Interviewer: The target is a DUF2240 family protein from a Candidatus Bathyarchaeota archaeon.

Target sequence: MTDISKFNDKELAFLRIICSSEHKHISQDVVREKLVEAEIIDPDEFKDLKKGLLYSGVIGIVYGNITLEKEEISDLLTI

Starting nanobody, numbered sequentially: QVQLQESGGGLVQPGGSLRLSCAASGTKYIIVFMGWYRQAPGKERELVASILLRSGMKYAESVEGRFTISRDNVKNTLYLQMNSLKPEDTAMYYCRDPIFGSWGQGTQVTVSS

Here is the predicted structure of the unmutated complex.
Amino acid sequence: MTDISKFNDKELAFLRIICSSEHKHISQDVVREKLVEAEIIDPDEFKDLKKGLLYSGVIGIVYGNITLEKEEISDLLTI
Amino acid sequence: QVQLQESGGGLVQPGGSLRLSCAASGTKYIIVFMGWYRQAPGKERELVASILLRSGMKYAESVEGRFTISRDNVKNTLYLQMNSLKPEDTAMYYCRDPIFGSWGQGTQVTVSS
């Protein structure tokens, strides 16, 4: 059963930001800023966090915006 | 929009304790990150403590060892246990999902002898 345990808390925070954004598209700079400002990550952690989600096909990047590539993630994060 | 309601503030003597609560509503998604912030008169808001869903607690240096953040994921409620309170802890305290939350009214904590 797919559940949130497949993701660590930092990945869940990342994905939660994408899922709640308008049309599930958001600037990667904005995602980084939100995660760093909230002290969820250090600035140097963003690249690897993003890369992991890109590699697994969970997210994509289009013109500097992060997109959600697996719609089931949205349902997984729904209460 | 995430809606957050702070409560539990009050007036206490130095060395006293308070427990703040923050109830979250108004979203269909789980809230992964929540934090407590405070703002004293004439100062900028500062992060006091934060917690991720399962782990990843952080504390401001000035409160470490005295404050404990926790959450009840079933109730979508965040808590801040404040012990050994000092006059410098006097501030308006806010809880926030920094991703989607606007600043609410806050709850006042006043520590004075």

All structures and binding outcomes here are computed rather than measured.

Suppose the binder takes Tyr29Phe/Pro98Gly. Would that be a predicted upgrade?

Designer: No, a downgrade. Tyr29, in CDR1, packs against the target's Arg16, Cys19 and Leu77 and hydrogen-bonds to Ser74 and the Cys19 backbone. Pro98, in CDR3, rests on target Ala38. Losing a hydroxyl and loosening a loop could both matter, but the variant has no reliable pose to inspect. The starting design remains the baseline.

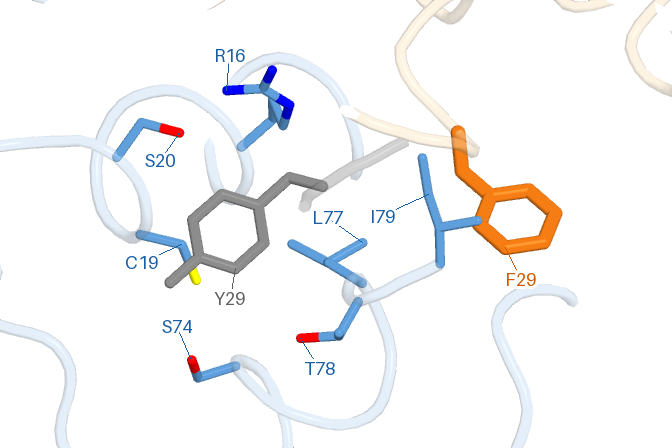
Tyr29Phe overlaid on the earlier pose near target Arg16, Cys19, Ser74 and Leu77, with the old side chain gray, the new one orange and target residues blue. Here and below, any dashes link polar atoms that lie close in one sampled model; only those that persist from model to model count as bonds in the text.

Interviewer: In the model, does Val32Ile/Arg54Leu tighten or loosen the complex?

Designer: It tightens the modelled complex greatly. In CDR1, Ile32 keeps valine's contacts with target Leu12, Ala13 and Arg16 and adds Asp9. In CDR2, Leu54 gives up arginine's salt bridge to Asp9 and hydrogen bond to Phe7, but keeps its backbone bond to Asp9 and gains packing on Leu12. Nonpolar coverage of this helix may be worth more than the charge pair, though neither substitution is isolated. This becomes the baseline.

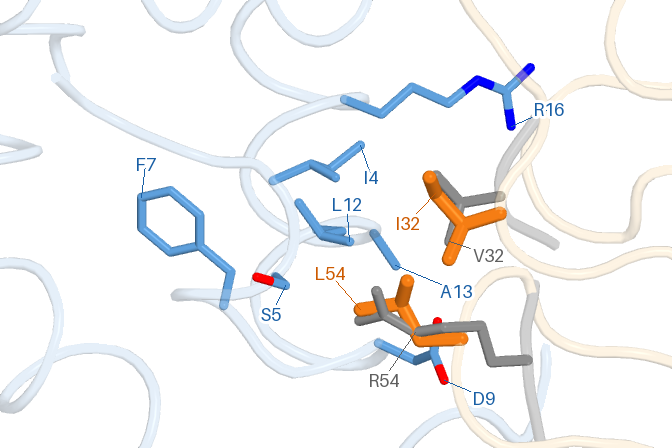
Arg54Leu and Val32Ile beside target Phe7, Asp9, Leu12, Ala13 and Arg16.

Interviewer: What happens to predicted binding with Lys28Thr/Leu52Met?

Designer: It probably deteriorates sharply. Thr28 keeps CDR1's backbone hydrogen bond to target Ile79, and Met52, in CDR2, packs on Asp9 as leucine does. Binder Ile99 loses touch with target Lys34, but the contacts hardly explain so large a drop. The baseline stays.

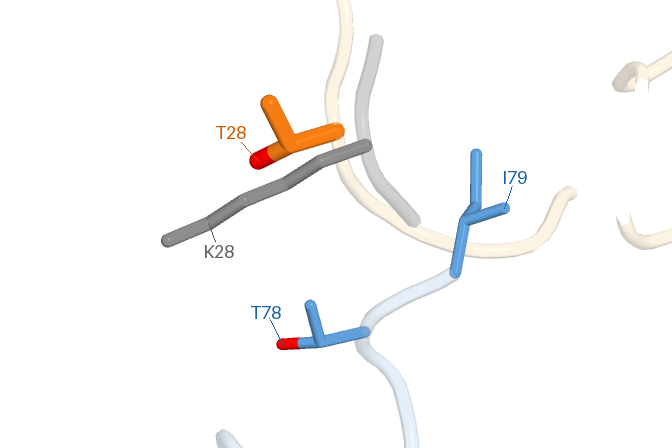
Lys28Thr beside target Thr78 and Ile79.

Interviewer: Briefly: Tyr29Phe/Ile99Leu and predicted binding?

Designer: Impairs it badly, so neither is kept. Phe29 still packs around target Cys19 and Leu77 but lacks tyrosine's hydrogen bonds. In CDR3, Leu99 holds on to target Ile17 and Ile40, trading Lys34 for Ala13 and Ala38. Binder Ile31 and Ile32 also lose packing on the Asp9 to Arg16 helix, so the cost may be spread out.

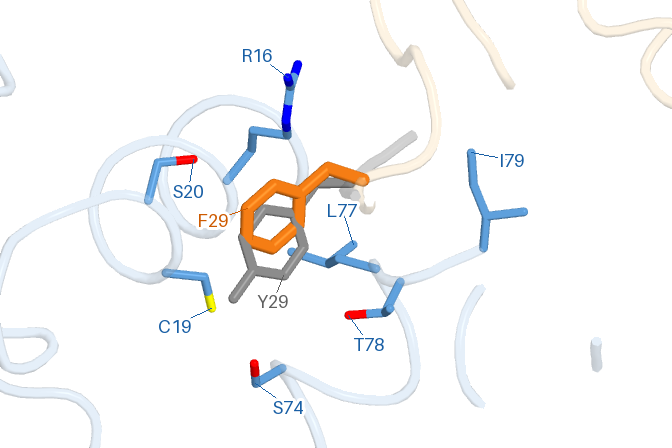
Tyr29Phe among target Arg16, Cys19, Ser20, Ser74 and Leu77.

Interviewer: Does Tyr29Val/Phe33Tyr raise, lower or preserve predicted binding?

Designer: It roughly preserves it, and the baseline stands. Val29 packs on target Arg16 and Cys19, giving up Ser20, Leu77 and the hydrogen bonds. Tyr33, in CDR1, meets target Ile40 just as phenylalanine does. Apparently Tyr29's hydroxyl is dispensable, at least in this pairing.

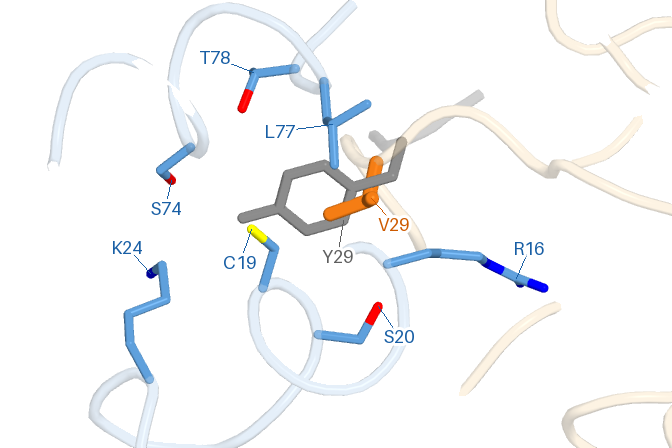
Tyr29Val near target Arg16, Cys19, Ser74 and Leu77.

Interviewer: Suppose someone swaps in Tyr29Ile/Ile30Phe/Ile31Leu. Is that an upgrade in the model?

Designer: No, a large predicted downgrade, without a trustworthy pose. In the baseline, which stays, Ile30 packs on target Leu77 and Ile79 and pairs backbones with Leu77, while Ile31 lies against Arg16. Reshaping these neighbors along with Tyr29 may spoil CDR1's fit against the target's tail.

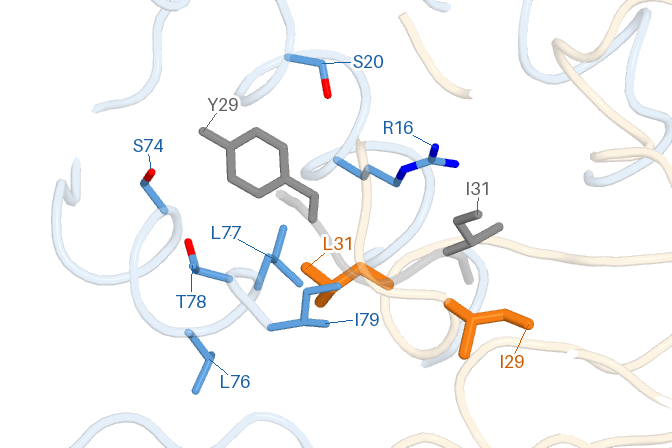
Tyr29Ile and Ile31Leu overlaid on the earlier pose near target Arg16, Ser20, Leu77 and Ile79.

Interviewer: On the current baseline, does Tyr29Phe/Pro98Gly tighten or loosen the modelled complex?

Designer: It loosens it considerably in the model and is dropped. Phe29 packs on target Arg16, Cys19 and Leu77 without the hydrogen bonds, and Gly98 only grazes Ala38, where proline packs. Binder Ile31, Ile32 and Asn76 shed contacts too. Which substitution is responsible is unclear.

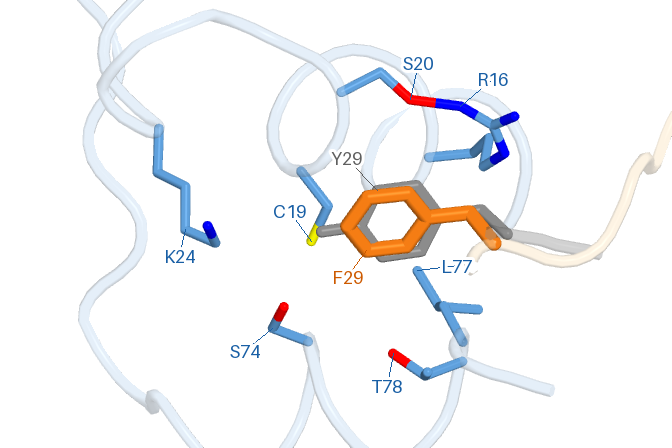
Tyr29Phe beside target Arg16, Cys19, Ser74 and Leu77.

Interviewer: What is expected when the binder carries Tyr29Phe/Ser55Gly/Gly56Thr?

Designer: Binding probably deteriorates. In CDR2, Gly55 loses serine's side-chain hydrogen bond to target Asp9, while Thr56, where glycine has no lasting contact, bonds to and packs on Asp9. The pose shifts, however: Phe29 comes away from the target, and binder Lys28 and Ile30 lose their backbone bonds to Ile79 and Leu77. The CDR2 gain seems not to cover CDR1's loss. The baseline holds.

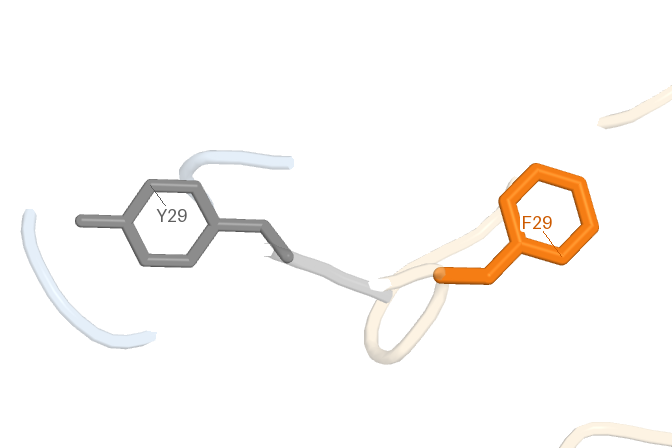
Tyr29Phe with the old binder overlaid on the new pose, where no target residue is near enough to draw.

Interviewer: Briefly: Ser55Lys/Phe100Ser and predicted binding?

Designer: Impairs it, so both are dropped. Lys55 forms no salt bridge with target Asp9 and keeps only the backbone bond. In CDR3, Phe100 spreads over target Arg16, Ile17, Ser20 and Lys34, whereas the small, polar serine makes no stable contact. Uncovering that patch is a plausible cost.

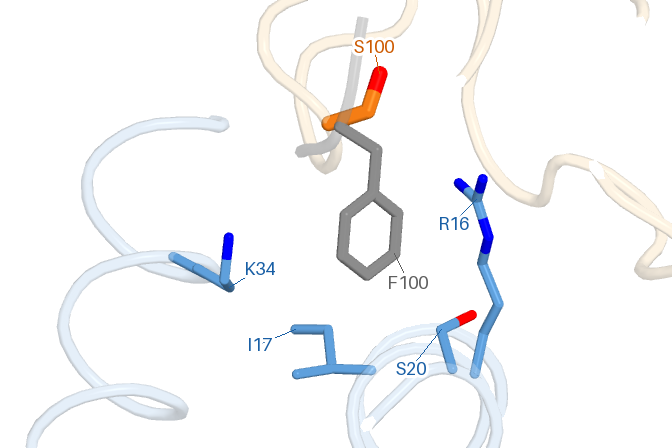
Phe100Ser near target Arg16, Ile17, Ser20 and Lys34.

Interviewer: Does Tyr29Val/Ile31Thr raise, lower or preserve modelled binding?

Designer: It lowers it steeply in the prediction, and no dependable pose emerges. Val29 is tolerated alongside Tyr33, so suspicion falls on Thr31, which puts a smaller, polar group where isoleucine packs on target Arg16. The combination could also be at fault. The baseline is unchanged.

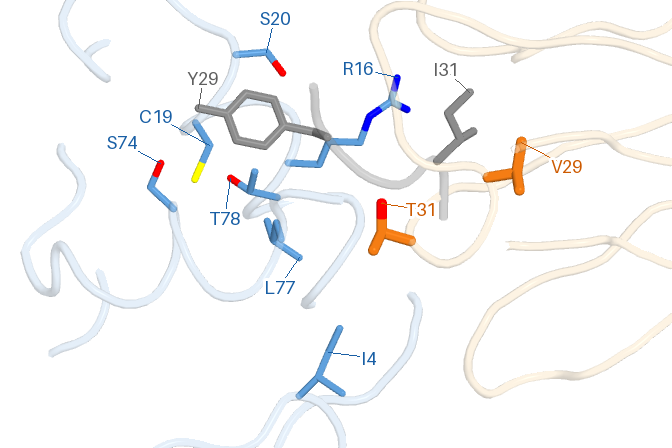
Tyr29Val and Ile31Thr overlaid on the earlier pose near target Arg16, Cys19 and Leu77.

Interviewer: Would Ile32Leu/Leu54Phe be a predicted upgrade?

Designer: No, a major downgrade, and neither is kept. Phe54 extends leucine's contacts to target Ile4 and Ser5, but Leu32 loses Asp9 and Ala13, and binder Asp97 loses its salt bridge to Arg16. The different branching or the bulkier ring may disturb how the binder sits on this helix.

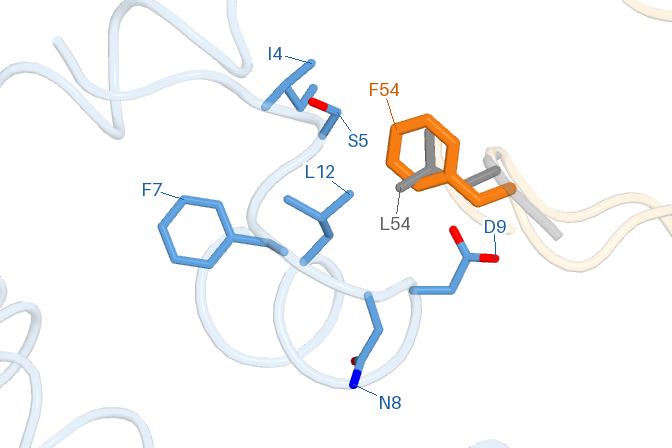
Leu54Phe beside target Ile4, Ser5, Asp9 and Leu12.

Interviewer: In the model, does Ile30Val/Ser55Tyr/Phe100Leu tighten or loosen the complex?

Designer: It loosens the modelled complex severely, leaving no credible pose. The design trims the side chain on target Leu77 and Ile79, adds bulk beside Asp9 and removes the ring over Arg16 and Ile17. Any of these might be responsible. The baseline stays.

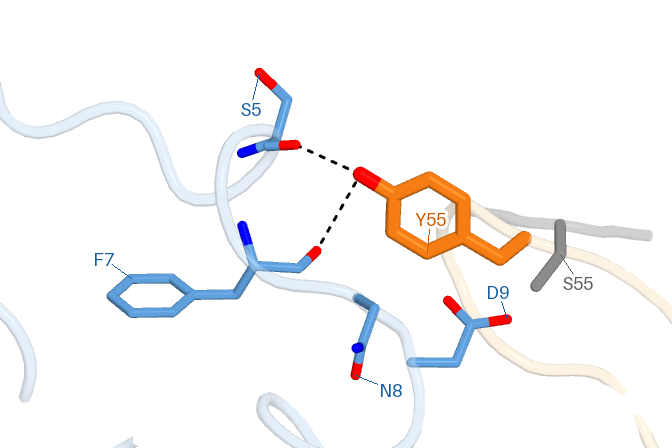
Ser55Tyr near target Ser5, Phe7, Asn8 and Asp9.

Interviewer: What happens to predicted binding with Leu52Met/Pro98Gly?

Designer: It probably improves, and this becomes the baseline. Met52 keeps leucine's contact with target Asp9 and also reaches Ile40, which may suit its longer, flexible chain. Gly98 barely brushes Ala38, but binder Phe33 now packs there. Both substitutions also occur in designs that fare worse, so their value seems to depend on their partners.

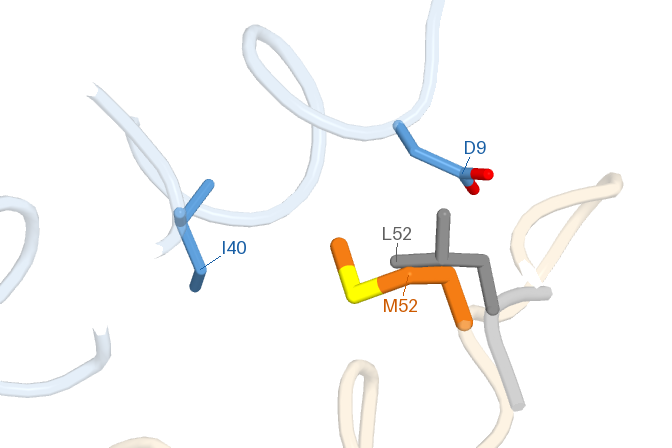
Leu52Met with target Asp9 and Ile40.

Interviewer: Briefly: Phe33Leu/Leu53Val/Ile99Leu and predicted binding?

Designer: Improves it, giving a new baseline. Leu33 keeps target Ile40 and releases Ala38. Val53, in CDR2, retains the backbone bond to Asp9 and adds packing on Leu12. Leu99 stays on Ala13 and Ile17 and exchanges Ile40 for Arg16. Closer nonpolar packing along the helix may explain the gain, but it belongs to the whole set, and Leu99 also appears in a much poorer design.

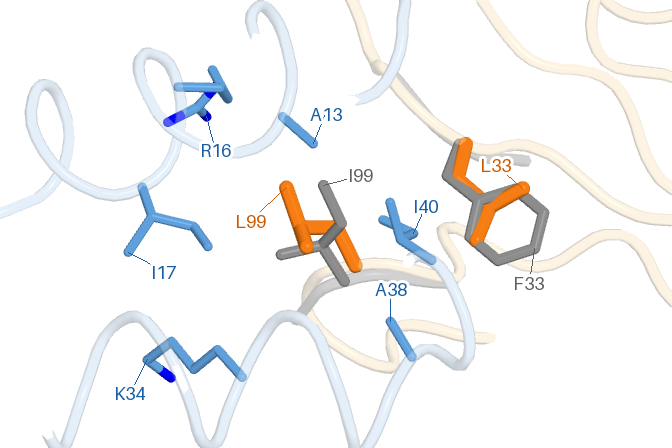
Ile99Leu and Phe33Leu among target Ala13, Arg16, Ile17, Ala38 and Ile40.

Interviewer: Does Ile30Leu/Leu33Met raise, lower or preserve predicted binding?

Designer: It lowers it greatly, so the baseline holds. Leu30 loses isoleucine's packing on target Leu77 and Ile79 and the backbone bond to Leu77, and merely skims Arg16. Met33 moves from target Ile40 to Ala38. Isoleucine's beta branch favors an extended backbone, which may help it pair with the target's tail.

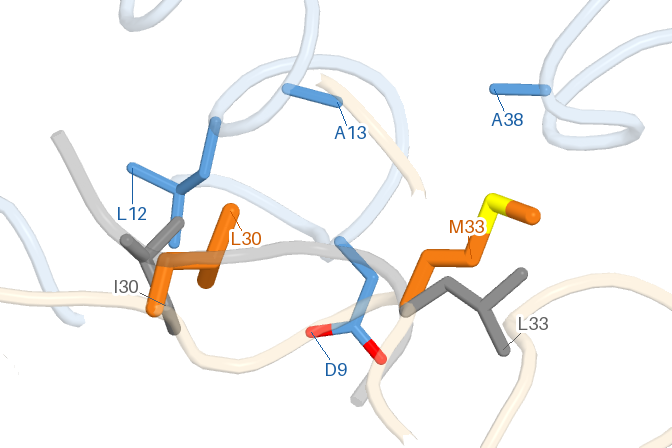
Ile30Leu and Leu33Met with the old binder overlaid on the new pose, near target Asp9, Leu12, Ala13 and Ala38.

Interviewer: Suppose the binder takes Tyr29Phe/Ser55Gly. Is that a predicted upgrade?

Designer: No, more of a wash, and the baseline stays. In this baseline Tyr29 only packs on target Arg16, Cys19 and Leu77, and phenylalanine does the same, so the hydroxyl may have little to contribute. Gly55 gives up serine's backbone bond to Asp9 with no evident net cost.

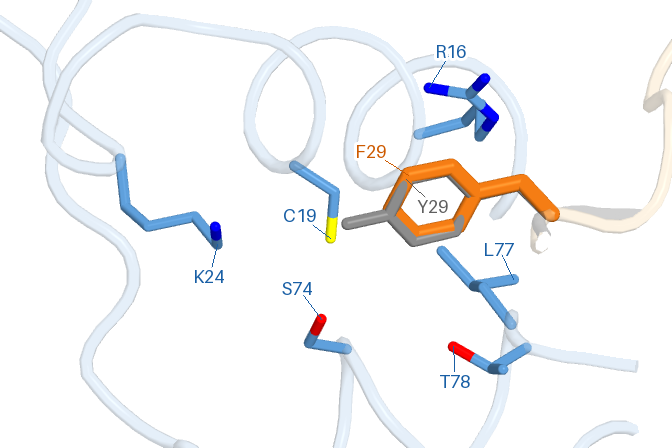
Tyr29Phe next to target Arg16, Cys19 and Leu77.

Interviewer: Which design is best overall?

Designer: The one carrying Val32Ile/Phe33Leu/Leu52Met/Leu53Val/Arg54Leu/Pro98Gly/Ile99Leu. It is predicted to bind far better than the start, with a confidently modelled interface.

Its sequence: QVQLQESGGGLVQPGGSLRLSCAASGTKYIIILMGWYRQAPGKERELVASIMVLSGMKYAESVEGRFTISRDNVKNTLYLQMNSLKPEDTAMYYCRDGLFGSWGQGTQVTVSS

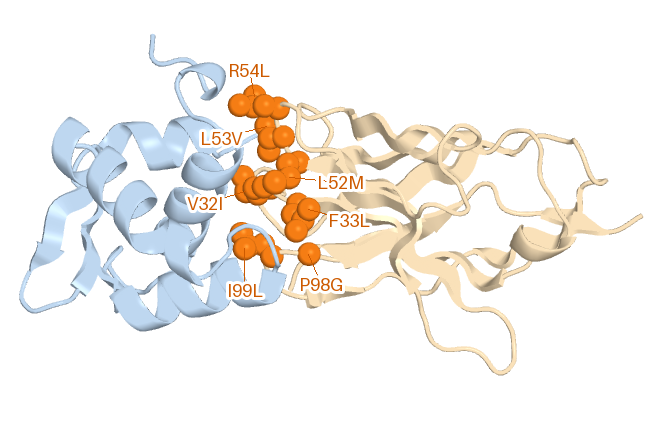
The whole final complex, with the target pale blue, the binder pale orange and side chains that differ from the start as orange spheres.

Interviewer: What does this target want from a binder?

Designer: The predictions favor nonpolar coverage of the target helix from Asp9 to Ser20. Binder Ile32, Val53 and Leu54 gather around Leu12, while Leu99 and the aromatic Phe100 cover Arg16 and Ile17. Binder Leu33 and Met52 supply medium-sized nonpolar side chains for target Ile40. Target Asp9 is met by backbone hydrogen bonds from binder positions 53 to 56, with no apparent need for a positive charge.

They also favor keeping binder Lys28 and Ile30 paired with the backbone of target Ile79 and Leu77. Binder position 29 packs on target Arg16 and Cys19, and tolerates valine or phenylalanine in some settings.

They disfavor replacing binder Ile30, Ile31 or Phe100, pairing Leu32 with Phe54, and putting large side chains at 55. Each of those warnings rests on combined substitutions, so none is proven for a single position.